# Designing a minibinder against a DUF4160 protein

The target is a DUF4160 domain-containing protein from Alphaproteobacteria.

Target sequence: MATVFHSQRRYRVVVYSNDHPPSHVHVLGKGCEARYRLNCPDGPVSLWDYEGDWAFRHIVELGEEIAARLEACCAAWSRIHG

Starting binder: MDLEEIKELKRKILSEPDFFPSGGGYNVLRDFLELLIRRAEKKGEDKLDEEEIEELKKLKEEINEELLRRFEEKKKNS

Structure prediction before any mutation:
Amino acid sequence: MATVFHSQRRYRVVVYSNDHPPSHVHVLGKGCEARYRLNCPDGPVSLWDYEGDWAFRHIVELGEEIAARLEACCAAWSRIHG
Amino acid sequence: MDLEEIKELKRKILSEPDFFPSGGGYNVLRDFLELLIRRAEKKGEDKLDEEEIEELKKLKEEINEELLRRFEEKKKNS
Repeated sequence: MATVFHSQRRYRVVVYSNDHPPSHVHVLGKGCEARYRLNCPDGPVSLWDYEGDWAFRHIVELGEEIAARLEACCAAWSRIHG
Repeated sequence: MDLEEIKELKRKILSEPDFFPSGGGYNVLRDFLELLIRRAEKKGEDKLDEEEIEELKKLKEEINEELLRRFEEKKKNS
């Protein structure tokens, strides 16, 4: 597992070493988990699935934060799965 | 899930053209609504009635239409 960044609301955005394509990140925090597809290299970032009682605002804001850092997320995926 | 929170976020998004400058929030908003609708219809997990589900569908359509409209406007201005 490699942490790509921490979100403004203190979620962790990570890439797992034992995951499979398509390229994606996991977001963990506050008793919740979500997977976002990256669609590297150019996106679009999309929400794949989620678990837990997500605050609507948080899961949507994370999509923006991940898209803003898409290059870093894709680099982390490629470093691990590449 | 509080439907009023979803409606408020929609209002904020529609009031500002570049609310999500990187665009990821718009796509994820649409995706999240789609997942909520599918879960409500299949599992009843969110305890939404048929009227609430239909309202989520309308919100998803409105967001999709606005995103398309904004995409077309950016093409004209680029």

All structures and binding effects described here are model predictions, and none has been measured in an experiment.

1. The binder replacements F20->G and L29->I give a mutant that ranks lower than its parent, the starting design. I29, in helix 2, keeps leucine's contacts with target F56 and V60. In the binder's loop, however, glycine removes the ring that rested on target V60 and E64, and nearby S22 loses contacts too, making F20->G the likelier cause.

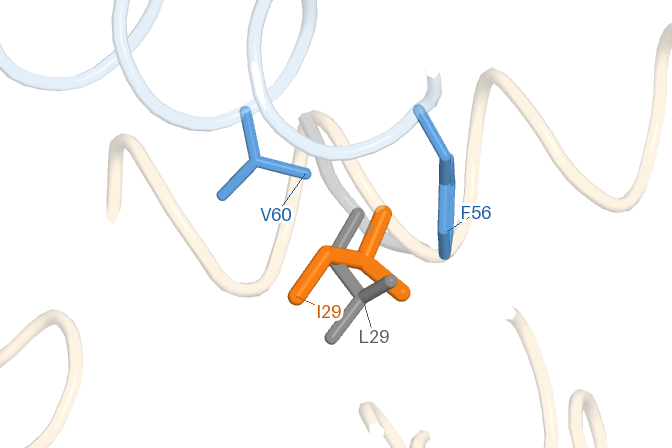
L29->I beside target F56 and V60, with the old side chain gray, the new one orange and target residues blue. In every panel, a dashed line is a polar contact in that particular model; the text follows the consensus of the predictions, so the two can differ.

2. With E5->K and L35->M, predicted binding is about the same, and the parent stays. Binder position 5, in helix 1, only grazes target F56 with either charge. Methionine in helix 2 adds target W48 and D49 to leucine's contacts with L47 and Y50, but the wider reach brings no evident gain.

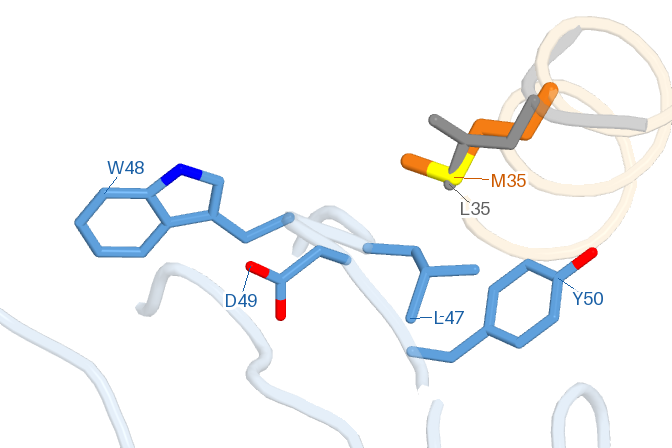
L35->M with target L47, W48, D49 and Y50.

3. The pair F20->Y and F32->L ranks higher and becomes the parent. Both keep their target partners: V60 and E64 for Y20, and L47, Y50, F56 and I59 for L32 in helix 2. Meanwhile binder E5 gains contact with target A55 and a hydrogen bond to the F56 backbone, and binder L9 shifts from F56 to R57. The smaller leucine may let helix 1 settle differently, though neither replacement is tested alone.

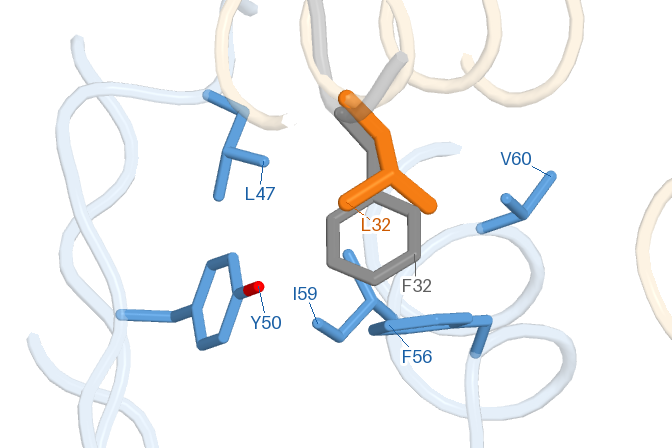
F32->L among target L47, Y50, F56, I59 and V60.

4. G25->A with R39->F is computed to be strongly unfavorable. Binder A25 retains the backbone hydrogen bond to target E64. Farther along helix 2, F39 still touches target Y50 but cannot supply arginine's hydrogen bonds to its backbone and side chain. That loss is a plausible cause, as is crowding by alanine's methyl group.

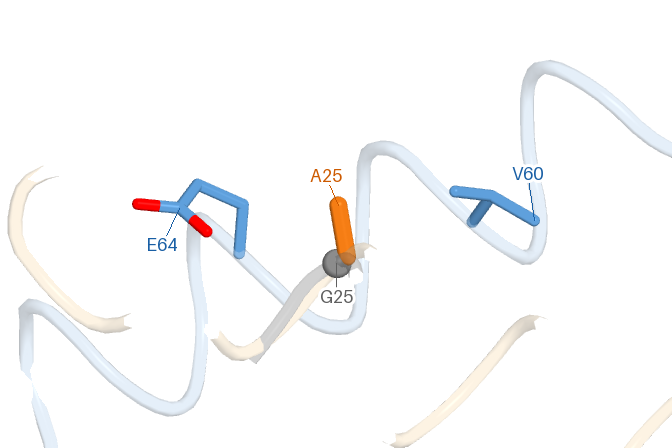
G25->A near target V60 and E64.

5. The mutant carrying L35->M and L36->D is predicted to bind more weakly. M35 adds contact with target L47, while D36 trades leucine's nonpolar contact with target F56 for a hydrogen bond to Y50. Binder E5 also loses its bond to the F56 backbone. A carboxylate probably suits this aromatic patch poorly, since it must shed water to sit there.

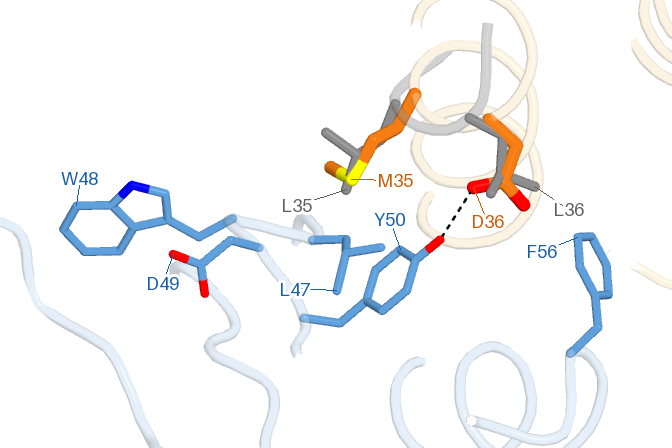
L35->M and L36->D with target L47, W48, D49, Y50 and F56.

6. After E5->D and L29->I, the modelled interface improves, and both replacements join Y20 and L32 in the new parent. D5 keeps the salt bridge to target R57, leaves A55, and now lies against F56 and R57, hydrogen bonding to the backbone of each. I29 touches target V60 just as leucine did. The contacts suggest that the shorter acid fits more snugly, although isoleucine may contribute.

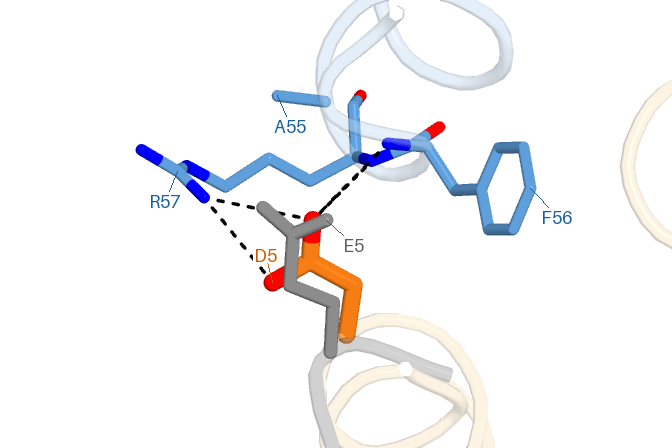
E5->D beside target A55, F56 and R57.

7. Combining P21->I and L36->V makes the design much less likely to bind, by the model. Valine loses leucine's contact with target F56, and binder D5 loses its bonds to the target backbone. The loop proline only brushed target E64, so any value it has probably lies in stiffening the loop.

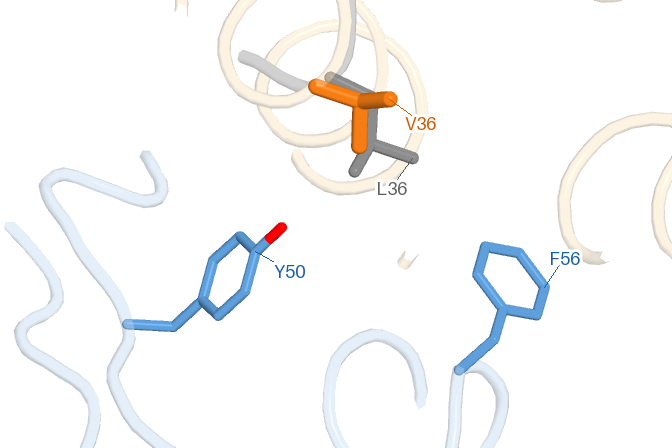
L36->V with target Y50 and F56.

8. L9->V plus G24->A ranks far lower. In helix 1, L9 lay against target R57 and V60, whereas valine meets F56, and binder D5 gives up its bonds to the target backbone. Binder M1 finds new contacts, suggesting that helix 1 has shifted. A24 keeps its backbone bond to target E64 and adds contact there, so its role is unclear.

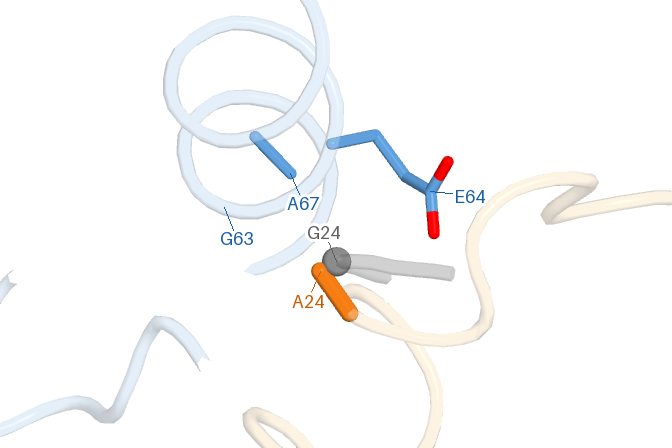
G24->A near target G63, E64 and A67.

9. Pairing L9->V with the reversion L32->F is predicted to weaken binding greatly. V9 again trades target R57 and V60 for F56. F32 has the same partners as leucine, but binder L36 loses target F56 and binder V28 changes neighbors. The shortened residue 9 and the bulkier ring could each disturb how the helices sit.

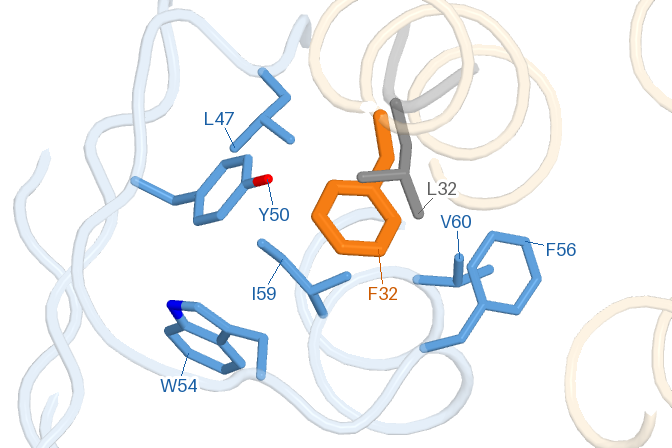
L32->F among target L47, Y50, W54, F56, I59 and V60.

10. The modelled interface deteriorates sharply with Y20->A and P21->I. Alanine offers a backbone hydrogen bond to target E64 but lacks the ring that covered V60 and E64, while I21, like proline, hardly reaches E64. Binder F19 now meets V60, apparently without making up the loss, and distant D5 loses its bonds to the target backbone.

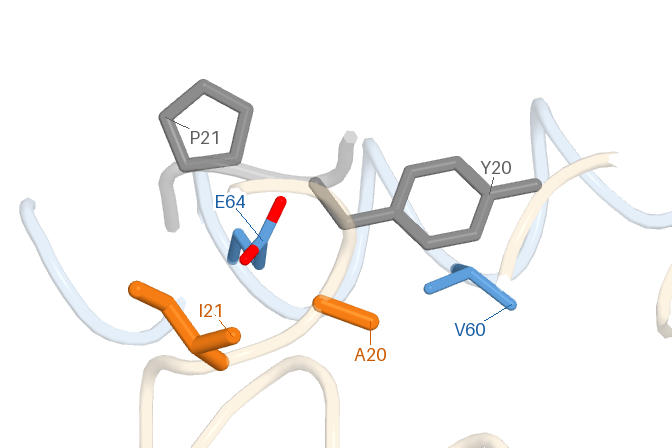
Y20->A and P21->I near target V60 and E64, with the old binder laid onto the new pose.

11. Together, L9->V and G23->R are computed to be highly unfavorable. The loop's G23 made a backbone hydrogen bond to target E64, but arginine finds no lasting contact despite its complementary charge. Glycine may allow a backbone shape that arginine resists. V9 once more abandons target R57 and V60 for F56, so either replacement could be responsible.

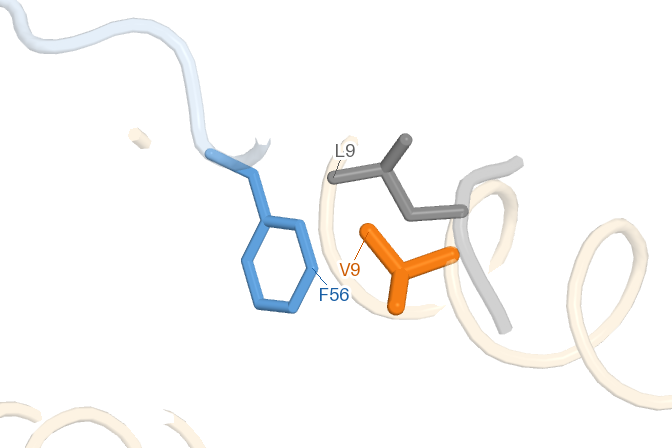
L9->V beside target F56, with the old binder overlaid on the new pose.

12. A mutant with G23->R and V28->T is far less likely to bind, by the model. R23 again loses the bond to target E64. In helix 2, V28 nestled among target Y36, S46, I59 and G63, while threonine contacts V60 instead. The two side chains are similar in size, so threonine's hydroxyl may be a poor match for this largely nonpolar spot.

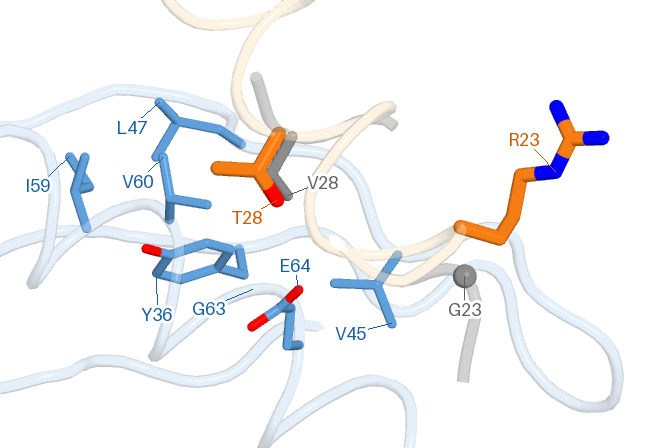
V28->T and G23->R with target Y36, V45, L47, I59, V60, G63 and E64.

13. With Y20->K and V28->T, the design is predicted to bind much more weakly. Lysine gives up tyrosine's hold on target V60 and E64 and forms no lasting salt bridge in return. T28 leaves valine's partners for target L47 and V60. A positive charge alone seems insufficient to engage E64.

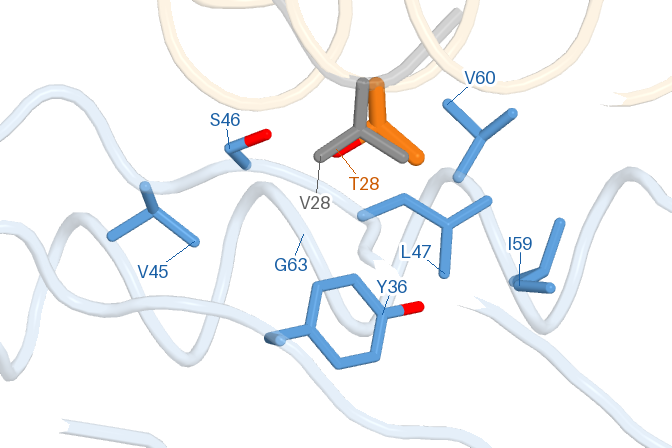
V28->T among target Y36, V45, S46, L47, I59, V60 and G63.

14. The replacements D31->N and L35->M rank far lower than the parent. Their own contacts do not explain it: N31 still touches target S46 and L47 and bonds to the L47 backbone, and M35 adds L47 and D49. Elsewhere, binder D5 loses its bonds to the target backbone, and binder K12 approaches the similarly charged target R57, so the damage may be indirect.

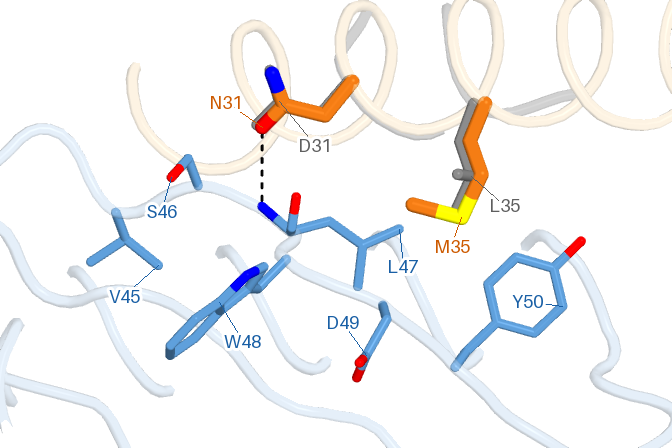
D31->N and L35->M along target V45 through Y50.

15. S22->A and G23->R cause the modelled interface to deteriorate badly. Alanine keeps its backbone bond to target E64 but loses serine's other hydrogen bonds to that residue, along with contact with A67 and A68. R23 again makes no stable contact. Both changes appear to loosen the loop's grip on the target helix.

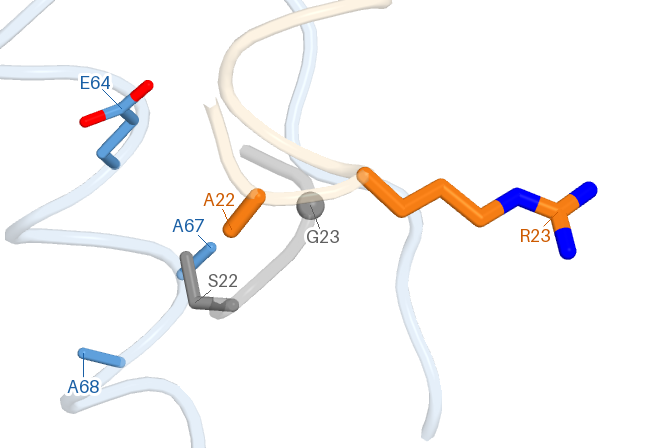
S22->A and G23->R near target E64, A67 and A68.

16. S22->H with I29->M is computed to be unfavorable. Histidine preserves most of serine's interactions with target E64, A67 and A68, but not the hydrogen bond to the E64 backbone. M29 still meets target V60. The missing bond, or the cost of ordering a flexible methionine, could account for the decline.

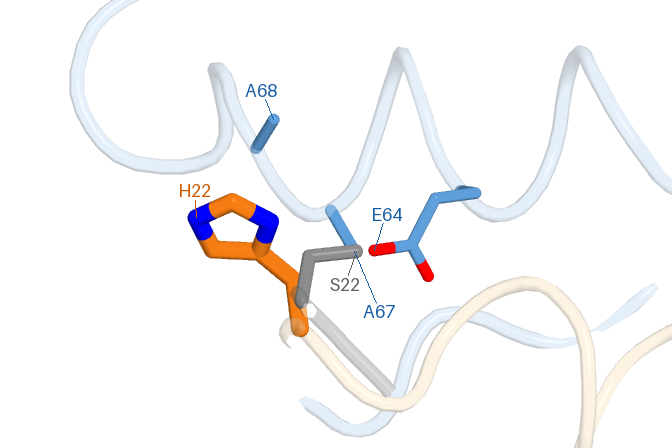
S22->H beside target E64, A67 and A68.

17. Y20->I and P21->A yield a mutant predicted to bind far more weakly. Neither new residue holds a contact with the target, so tyrosine's interactions with target V60 and E64 disappear, as do binder D5's bonds to the target backbone. Being hydrophobic may not be enough at position 20, though losing proline could also reshape the loop.

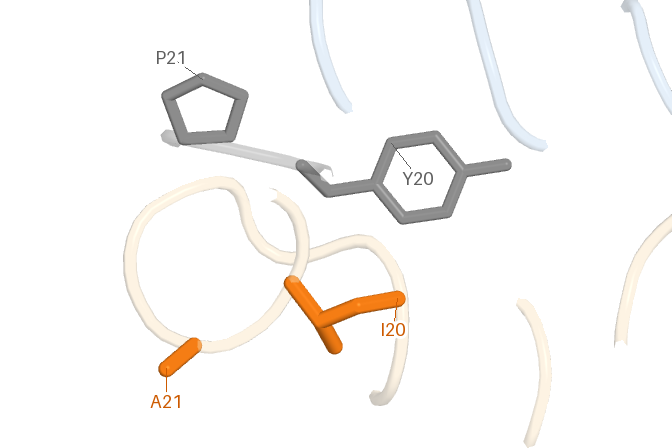
Y20->I and P21->A, with the old binder superimposed on the new pose.

The best design is mutant 6, which carries E5->D, F20->Y, L29->I and F32->L. It ranks far higher than the start, and its interface is predicted with confidence.

Final binder: MDLEDIKELKRKILSEPDFYPSGGGYNVIRDLLELLIRRAEKKGEDKLDEEEIEELKKLKEEINEELLRRFEEKKKNS

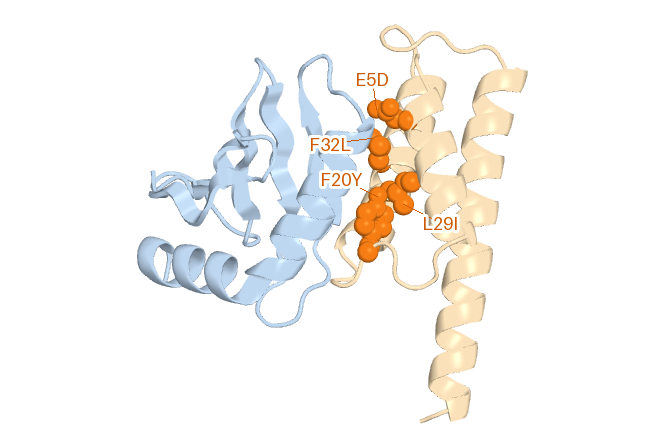
The final complex, with the target pale blue, the binder pale orange and side chains that differ from the start as orange spheres.

Against this target, the predictions favor a binder that wraps target E64 in backbone hydrogen bonds from residues 22 to 25, with serine at 22 followed by glycines, and an aromatic ring at 20 over target V60 and E64. In helix 1, they favor aspartate at 5, paired with target R57 and the adjoining backbone, and leucine at 9, long enough to reach R57 and V60.

In helix 2, the preferred face is aliphatic: binder V28, I29, L32, L35 and L36 cover the surface around target L47, Y50, F56, I59 and V60. Binder D31 and R39 add hydrogen bonds to the target strand at L47 and Y50.

The predictions disfavor mutants that lose the ring at 20 or proline at 21, replace the serine or glycines at 22 to 25, shorten residue 9, put polar groups at 28 or 36, or remove the charge at 31 or 39. Because every replacement comes paired with another, these preferences at single positions remain inferences.